Engineer: The target is the ribonuclease P protein component from Chloroflexota.

Target sequence: MERKKRLNRTTDIQRVRQKGKSFPHPLLVLIVLSGEDQPECQIGVIATKSIGGAVERNRAKRLIRVSVDEVINTIRPDVKALIIARKPIVQADVSEVSAALHLMIHKAKICI

Starting minibinder: DDDDDDDEALDEVIEAADELYDKLYAEYERLMKRLGLSDPTAREALYDLFVEEFNRLYQRLMAEYDAQLGDD

Co-folded model of the target and the binder:
């Protein structure tokens, strides 16, 4: 995932968490905030300690980032989003995570 | 790996949202089973209602959490 498309500022993450609309799935939660004044979309990936240890969290983030790379060019540039891993993702493969993300992006109506 | 997911302050609020998800999803699954829904359109409509209910309660949870943390 391109560095310039990463949502990594704490104040932006908190604002998206607080004010974004949530779209839950068994494997992940997508939280979106539209109408942002920015040159390109910004996507953050979160895996908390409830997922497991560092190995489990890093795998979850990798699966999500690979899935984001498949669709990131279809996401509107005015979007800030967070993707939060849920614990069942530990048992998922990349195809299941990709399908979950495609579904949630569709329901959130954030495609170009 | 230069990821930005080390904010441990988020762990507590995200875990609370995860518990909310589990409770609502269990109710959604029970309703799906009781109604015997096999029609994909009807199943999607019920899932959309679950998403809207989750979002409503999620926003309340976030507001309550932030009110508790407002004074450090």
């Amino acid at each position: 995932m391109e560095r310039k498309k990463r949502l990594n500022r704490t104040t932006d993450i908190q604002r998206v968490r607080q004010k974004g609309k949530s779209f839950p799935h068994p494997l992940l939660v997508l939280i979106v905030l539209s109408g942002e004044d920015q040159p390109e979309c910004q996507i953050g990936v979160i895996a908390t300690k409830s997922i497991g240890g560092a190995v489990e969290r890093n795998r979850a983030k990798r699966l999500i980032r690979v899935s984001v790379d498949e669709v990131i060019n279809t996401i509107r540039p005015d979007v800030k989003a967070l993707i939060i891993a849920r614990k069942p993702i530990v048992q998922a493969d990349v195809s299941e995570v990709s399908a979950a993300l495609h579904l949630m992006i569709h329901k959130a109506k954030i495609c170009i | 790996d230069d990821d930005d997911d080390d904010d441990e302050a988020l762990d507590e609020v995200i875990e609370a949202a995860d518990e909310l998800y589990d409770k609502l999803y269990a109710e959604y699954e029970r309703l799906m089973k009781r109604l015997g829904l096999s029609d994909p359109t009807a199943r999607e409509a019920l899932y959309d209602l679950f998403v809207e209910e989750f979002n409503r309660l999620y926003q309340r949870l976030m507001a309550e959490y932030d009110a508790q943390l407002g004074d450090d």

Analyst: Every structure and binding effect here is a computed prediction rather than a measurement.

Engineer: Is the D5E mutant predicted to be a stronger binder than the starting design?

Analyst: No, it is predicted to bind about as well. In the binder's opening loop, D5 only grazes target V45, I46 and K61. The longer glutamate forms a salt bridge with target R57, to no evident benefit, so the starting design remains the current lead.

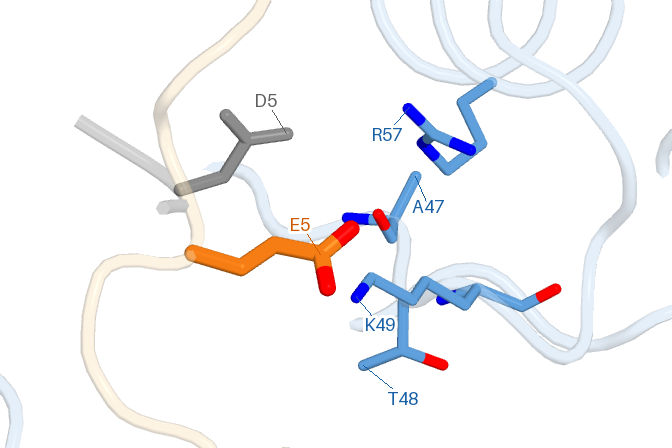
D5E near target K49 and R57, with the old side chain gray, the new one orange and target residues blue. Only one of the repeated predictions is pictured each time, with dashes for its possible hydrogen bonds; the description keeps to bonds found in a majority of the models.

Engineer: Does D5E/D11T/M62F lose or gain predicted affinity relative to the current lead?

Analyst: It loses a great deal. E5 finds no lasting partner, while T11 in helix 1 and F62 in helix 2 keep their predecessors' contacts with target T48 and R17, respectively. Elsewhere, binder E8 loses its salt bridge to target K49, binder Y25 leaves target P26, and binder Y58 loses its hydrogen bond to the target's R17 backbone. This mutant alone cannot show which change is responsible.

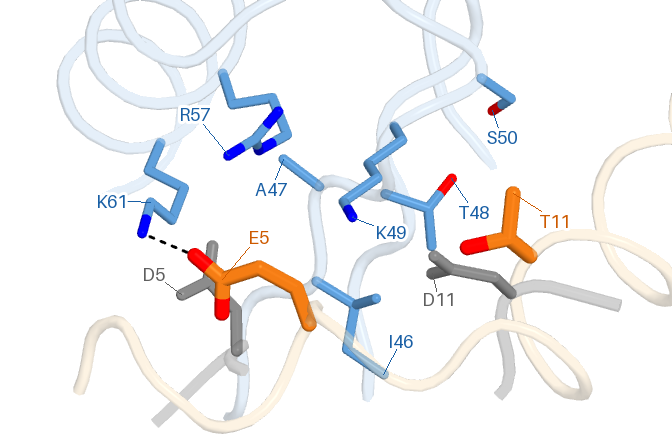
D5E and D11T near target T48, K49, R57 and K61.

Engineer: Does D5E/Q59K/M62F give better modelled affinity than the current lead?

Analyst: No, poorer affinity. In helix 2, Q59 hydrogen-bonds to the target's G20 backbone, whereas lysine only brushes that area. E5 again lacks a partner, and F62 lies against target R17. Binder F54 and Y58 gain contact with target V29, but the E8 salt bridge and Y58 hydrogen bond vanish again. Both mutants that lose them contain M62F, which is suggestive but doesn't isolate it.

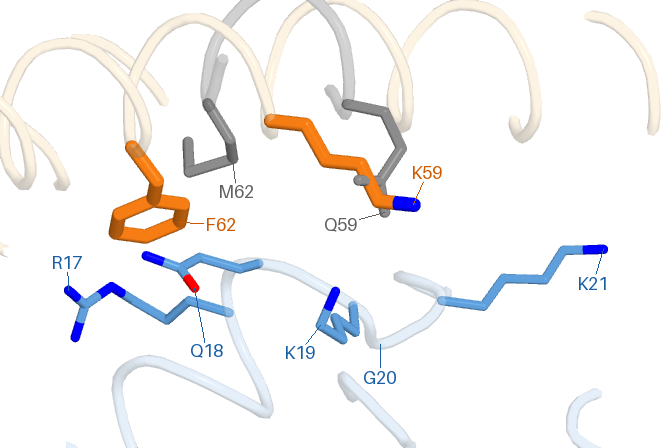
Q59K and M62F beside target R17 through K21.

Engineer: Is D3P/D4E/Y47F a weaker or stronger partner for the target?

Analyst: Stronger, the predictions suggest, so it becomes the current lead. In the loop, proline gives up D3's salt bridges to target R6 and R65, while E4 reaches target I46 where D4 had no stable contact. Binder D2 gains a salt bridge to target K61, and binder E8 loses its own to K49.

In helix 2, removing Y47's hydroxyl costs a hydrogen bond to the target's P24 backbone, but the ring stays against target K107 and now meets M104. A nonpolar ring plausibly suits that methionine, though the credit belongs to the changes as a group.

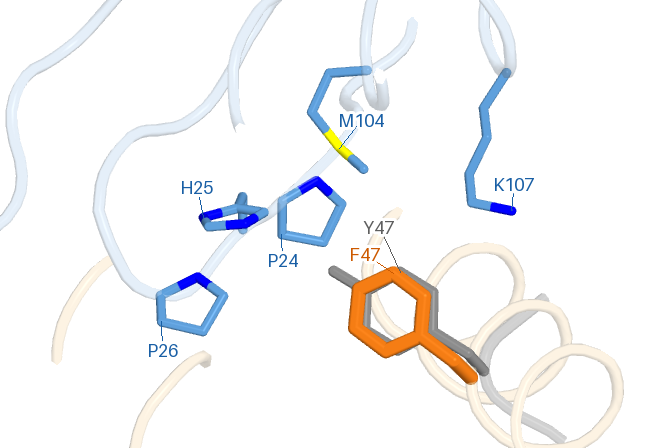
Y47F with target P24, H25, P26, M104 and K107.

Engineer: Weaker or stronger in the predictions: the binder with N55H?

Analyst: Much weaker. In helix 2, N55 rests against target K21 and hydrogen-bonds to both the backbone and side chain of target S22. Histidine keeps all of that, although binder Q59 loses its bond to target G20. The ring may fit less comfortably than the small amide, but the contacts don't explain so large a drop.

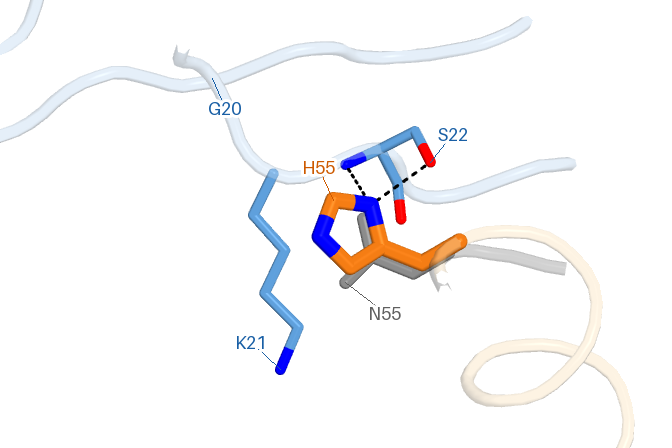
N55H beside target G20, K21 and S22.

Engineer: Is the L10F/F54H/Q59K mutant expected to be a stronger binder?

Analyst: No, it is expected to be far weaker. In helix 1, F10 presses against target R17 and I46, which leucine only skims. K59 keeps the bond to the target's G20 backbone. In helix 2, F54 lies against target S22 and P24, and histidine stays on P24 while hydrogen-bonding to S22. Burying a more polar ring may be costly, or F10 may be too bulky; this combination can't separate the two.

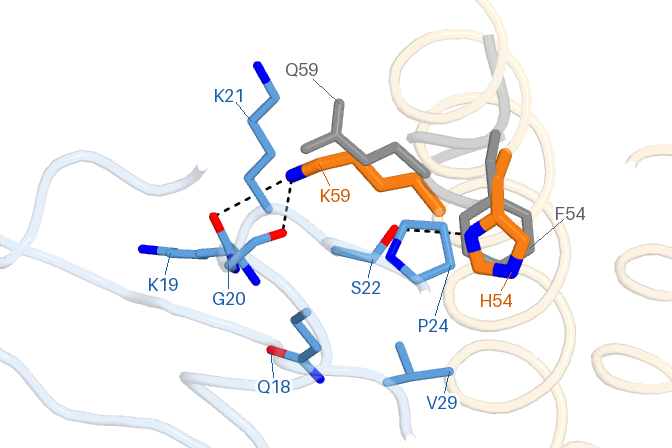
F54H and Q59K near target G20, S22, P24 and V29.

Engineer: Does D11T alone lose or gain predicted affinity?

Analyst: Neither gain nor loss, so it isn't kept. Aspartate and threonine both sit against target T48, suggesting that this contact doesn't need the negative charge.

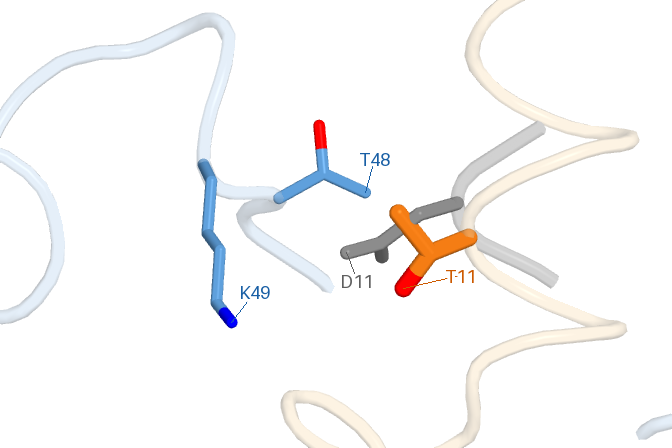
D11T beside target T48 and K49.

Engineer: Does Y21F give better computed affinity than the current lead?

Analyst: Yes, better affinity, and the current lead is now D3P/D4E/Y21F/Y47F. This helix 1 ring nestles against target P24, H25, P26 and R86 with or without its hydroxyl. That group makes no evident hydrogen bond to the target, so removing it may spare the cost of stripping away its water. The gain comes even though binder E52 loses a salt bridge to target K21 and binder Q59 loses its bond to target G20.

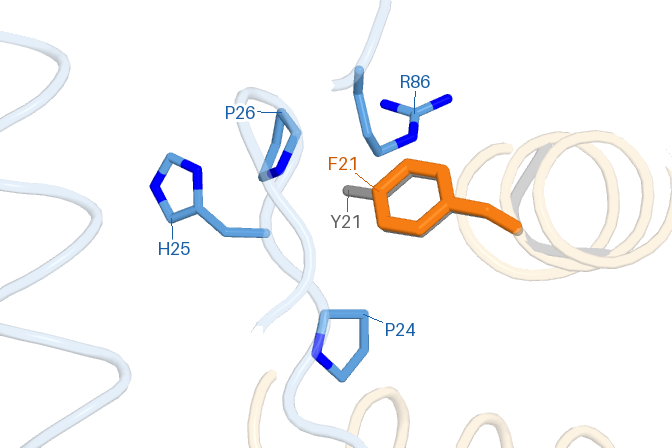
Y21F among target P24, H25, P26 and R86.

Engineer: Is D5E/F21Y/M62F a weaker or stronger partner?

Analyst: Far weaker, by prediction. E5 keeps the salt bridge that D5 now makes with target K61 and adds target R57. Y21 keeps the ring's contacts, and F62 touches target I84 as well as R17. However, binder F47 leaves target M104, and Y58's backbone bond goes again. Restoring the hydroxyl undoes a favorable change, but it may not account for the whole loss.

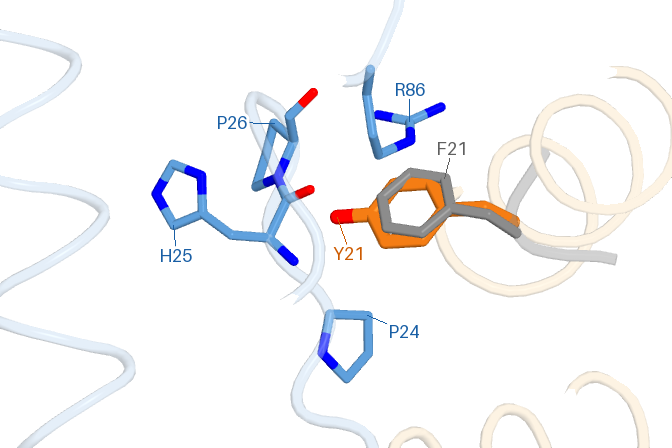
F21Y with target P24, H25, P26 and R86.

Engineer: Weaker or stronger in the predictions: the binder with only M62F?

Analyst: Much weaker. Both side chains lie against target R17, but binder Y58, a helical turn away, loses its hydrogen bond to that residue's backbone, as in every mutant containing M62F. I infer that the rigid ring disturbs an arrangement that flexible methionine accommodates. New bonds from binder E4 to target R17, and from binder D11 to target T48 and K49, don't compensate.

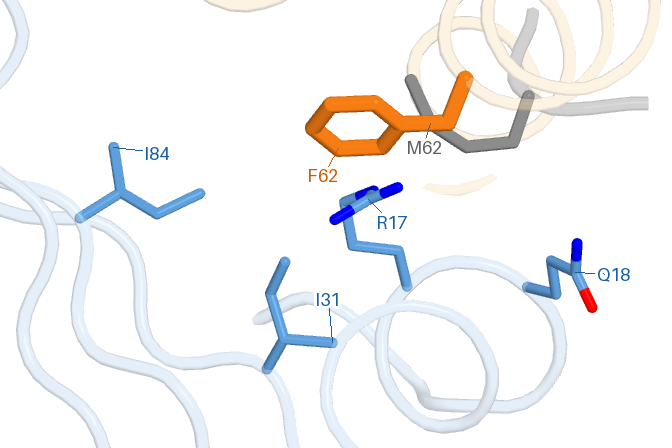
M62F near target R17, Q18, I31 and I84.

Engineer: Is the V51Y mutant predicted to be a stronger binder?

Analyst: No, far weaker. V51 in helix 2 fits against target F23 and P24. With tyrosine, the binder can't be placed reliably on the target, so there are no new contacts to interpret. A likely reason is too little room for a large ring.

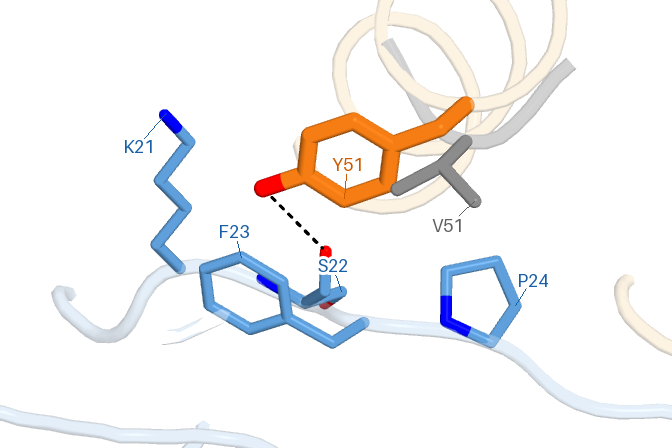
V51Y near target K21, S22, F23 and P24.

Engineer: Made on the current lead, does D5E lose or gain predicted affinity?

Analyst: Neither, and D5 stays. Both acids form a salt bridge with target K61, so side-chain length seems unimportant here. Binder Q59 regains its bond to target G20 without apparent benefit.

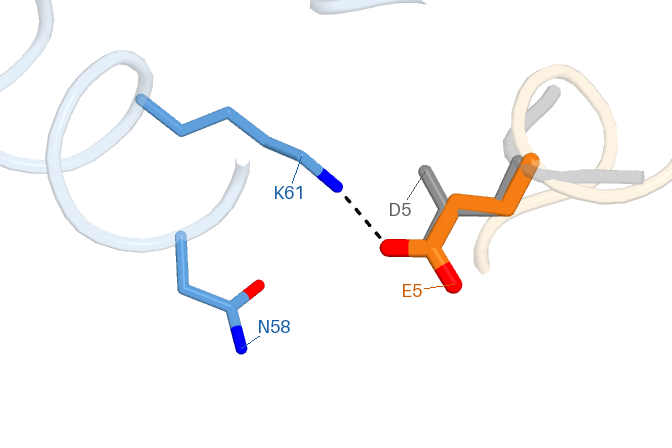
D5E near target N58 and K61.

Engineer: Does Q59K by itself give better modelled affinity?

Analyst: No, about equal affinity, so Q59 stays. Glutamine and lysine both make only glancing contact around target G20 and K21. The position seems tolerant, which points toward the other changes in the earlier combinations containing Q59K.

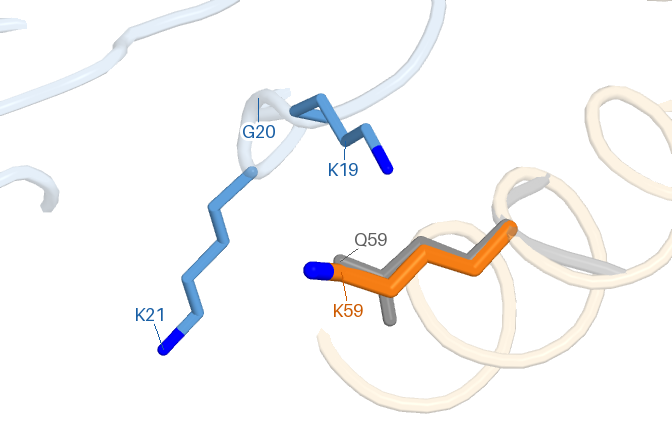
Q59K beside target K19, G20 and K21.

Engineer: Is D11S/F21K/F54Y a weaker or stronger partner?

Analyst: Far weaker, the predictions indicate, with no trustworthy arrangement of the complex. In the current lead, D11 meets target T48, while F21 and F54 both contact target P24. Lysine would remove a ring and bring positive charge near target R86, and tyrosine would add a hydroxyl near target S22. Either could be harmful, but no change is isolated.

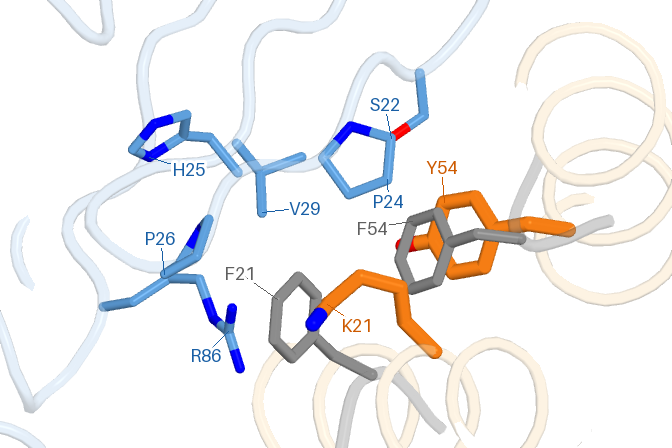
F21K and F54Y near target S22, P24, P26 and R86.

Engineer: Weaker or stronger in the predictions: the binder with L10A/D18V/Y58A?

Analyst: Much weaker. A10 retains little of leucine's contact with target I46, and valine in helix 1 cannot replace D18's salt bridge to target R86. A58 loses tyrosine's bond to the target's R17 backbone and its contacts with target S22 and I31. The binder shifts, with its D11 moving from target T48 to R17 and its D5 releasing target K61. Several supports disappear together, so their individual costs are unknown.

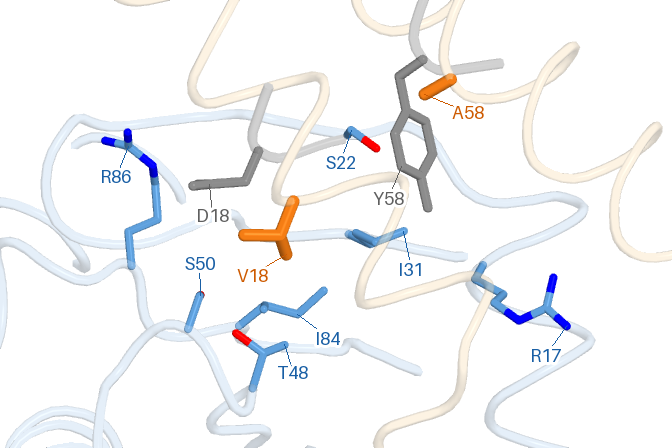
Y58A and D18V near target R17, S22, I31, I84 and R86.

Engineer: Is the V13L mutant expected to be a stronger binder?

Analyst: No, it is expected to be far weaker. Valine and leucine both rest against target R17 from helix 1, and binder Q59 even recovers its bond to target G20. The contacts don't explain the loss, though crowding by the longer side chain is possible.

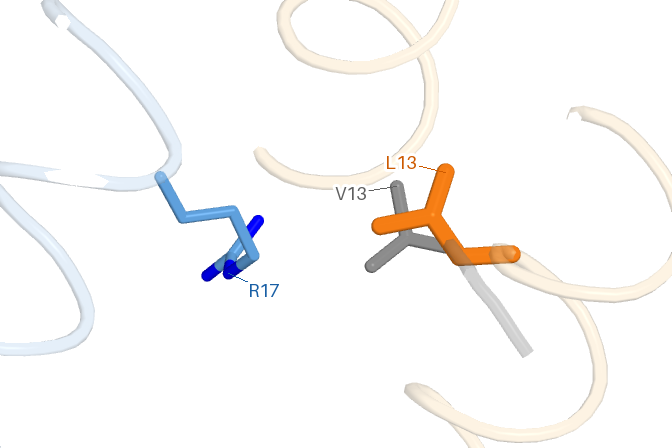
V13L beside target R17.

Engineer: Which design comes out best, and what does this target want from a binder?

Analyst: The best is D3P/D4E/Y21F/Y47F, predicted to bind far better than the start, with a confidently modelled interface.

Final sequence: DDPEDDDEALDEVIEAADELFDKLYAEYERLMKRLGLSDPTAREALFDLFVEEFNRLYQRLMAEYDAQLGDD

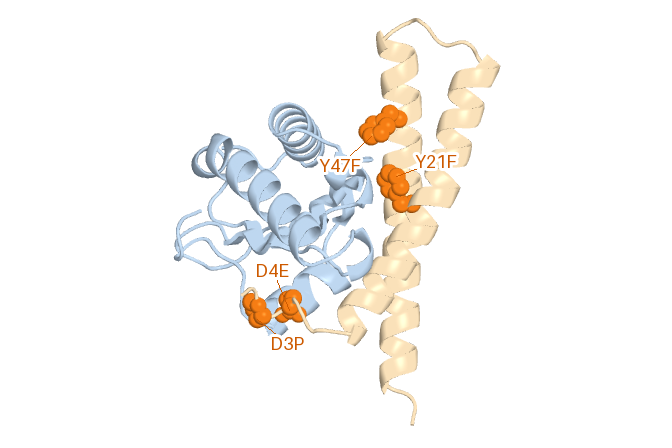
The final complex, with the target pale blue, the binder pale orange and the changed side chains as orange spheres.

Analyst: The predictions favor nonpolar side chains around target F23 through P26: binder F21, F50, F54 and a compact V51. Phenylalanine outdoes tyrosine at binder position 21, and F47 meets target M104 and K107, though its benefit is never isolated.

They also favor keeping binder N55 hydrogen-bonded to target S22, and keeping a small V13, a flexible M62 and Y58's backbone bond around target R17. Binder L10 and I14 cover target I46 and I84.

Acidic side chains complement the target's positive charges: binder D2 and D5 at K61, D18 and D22 at R86, E44 and D48 at K107, and D66 at R17. Most are not tested individually. Binder positions 5, 11 and 59 tolerate the single changes tried.

The main thing to avoid is added bulk at binder positions 13, 51, 55 and 62, where each enlargement sharply lowers predicted affinity, even when that residue's own contacts survive.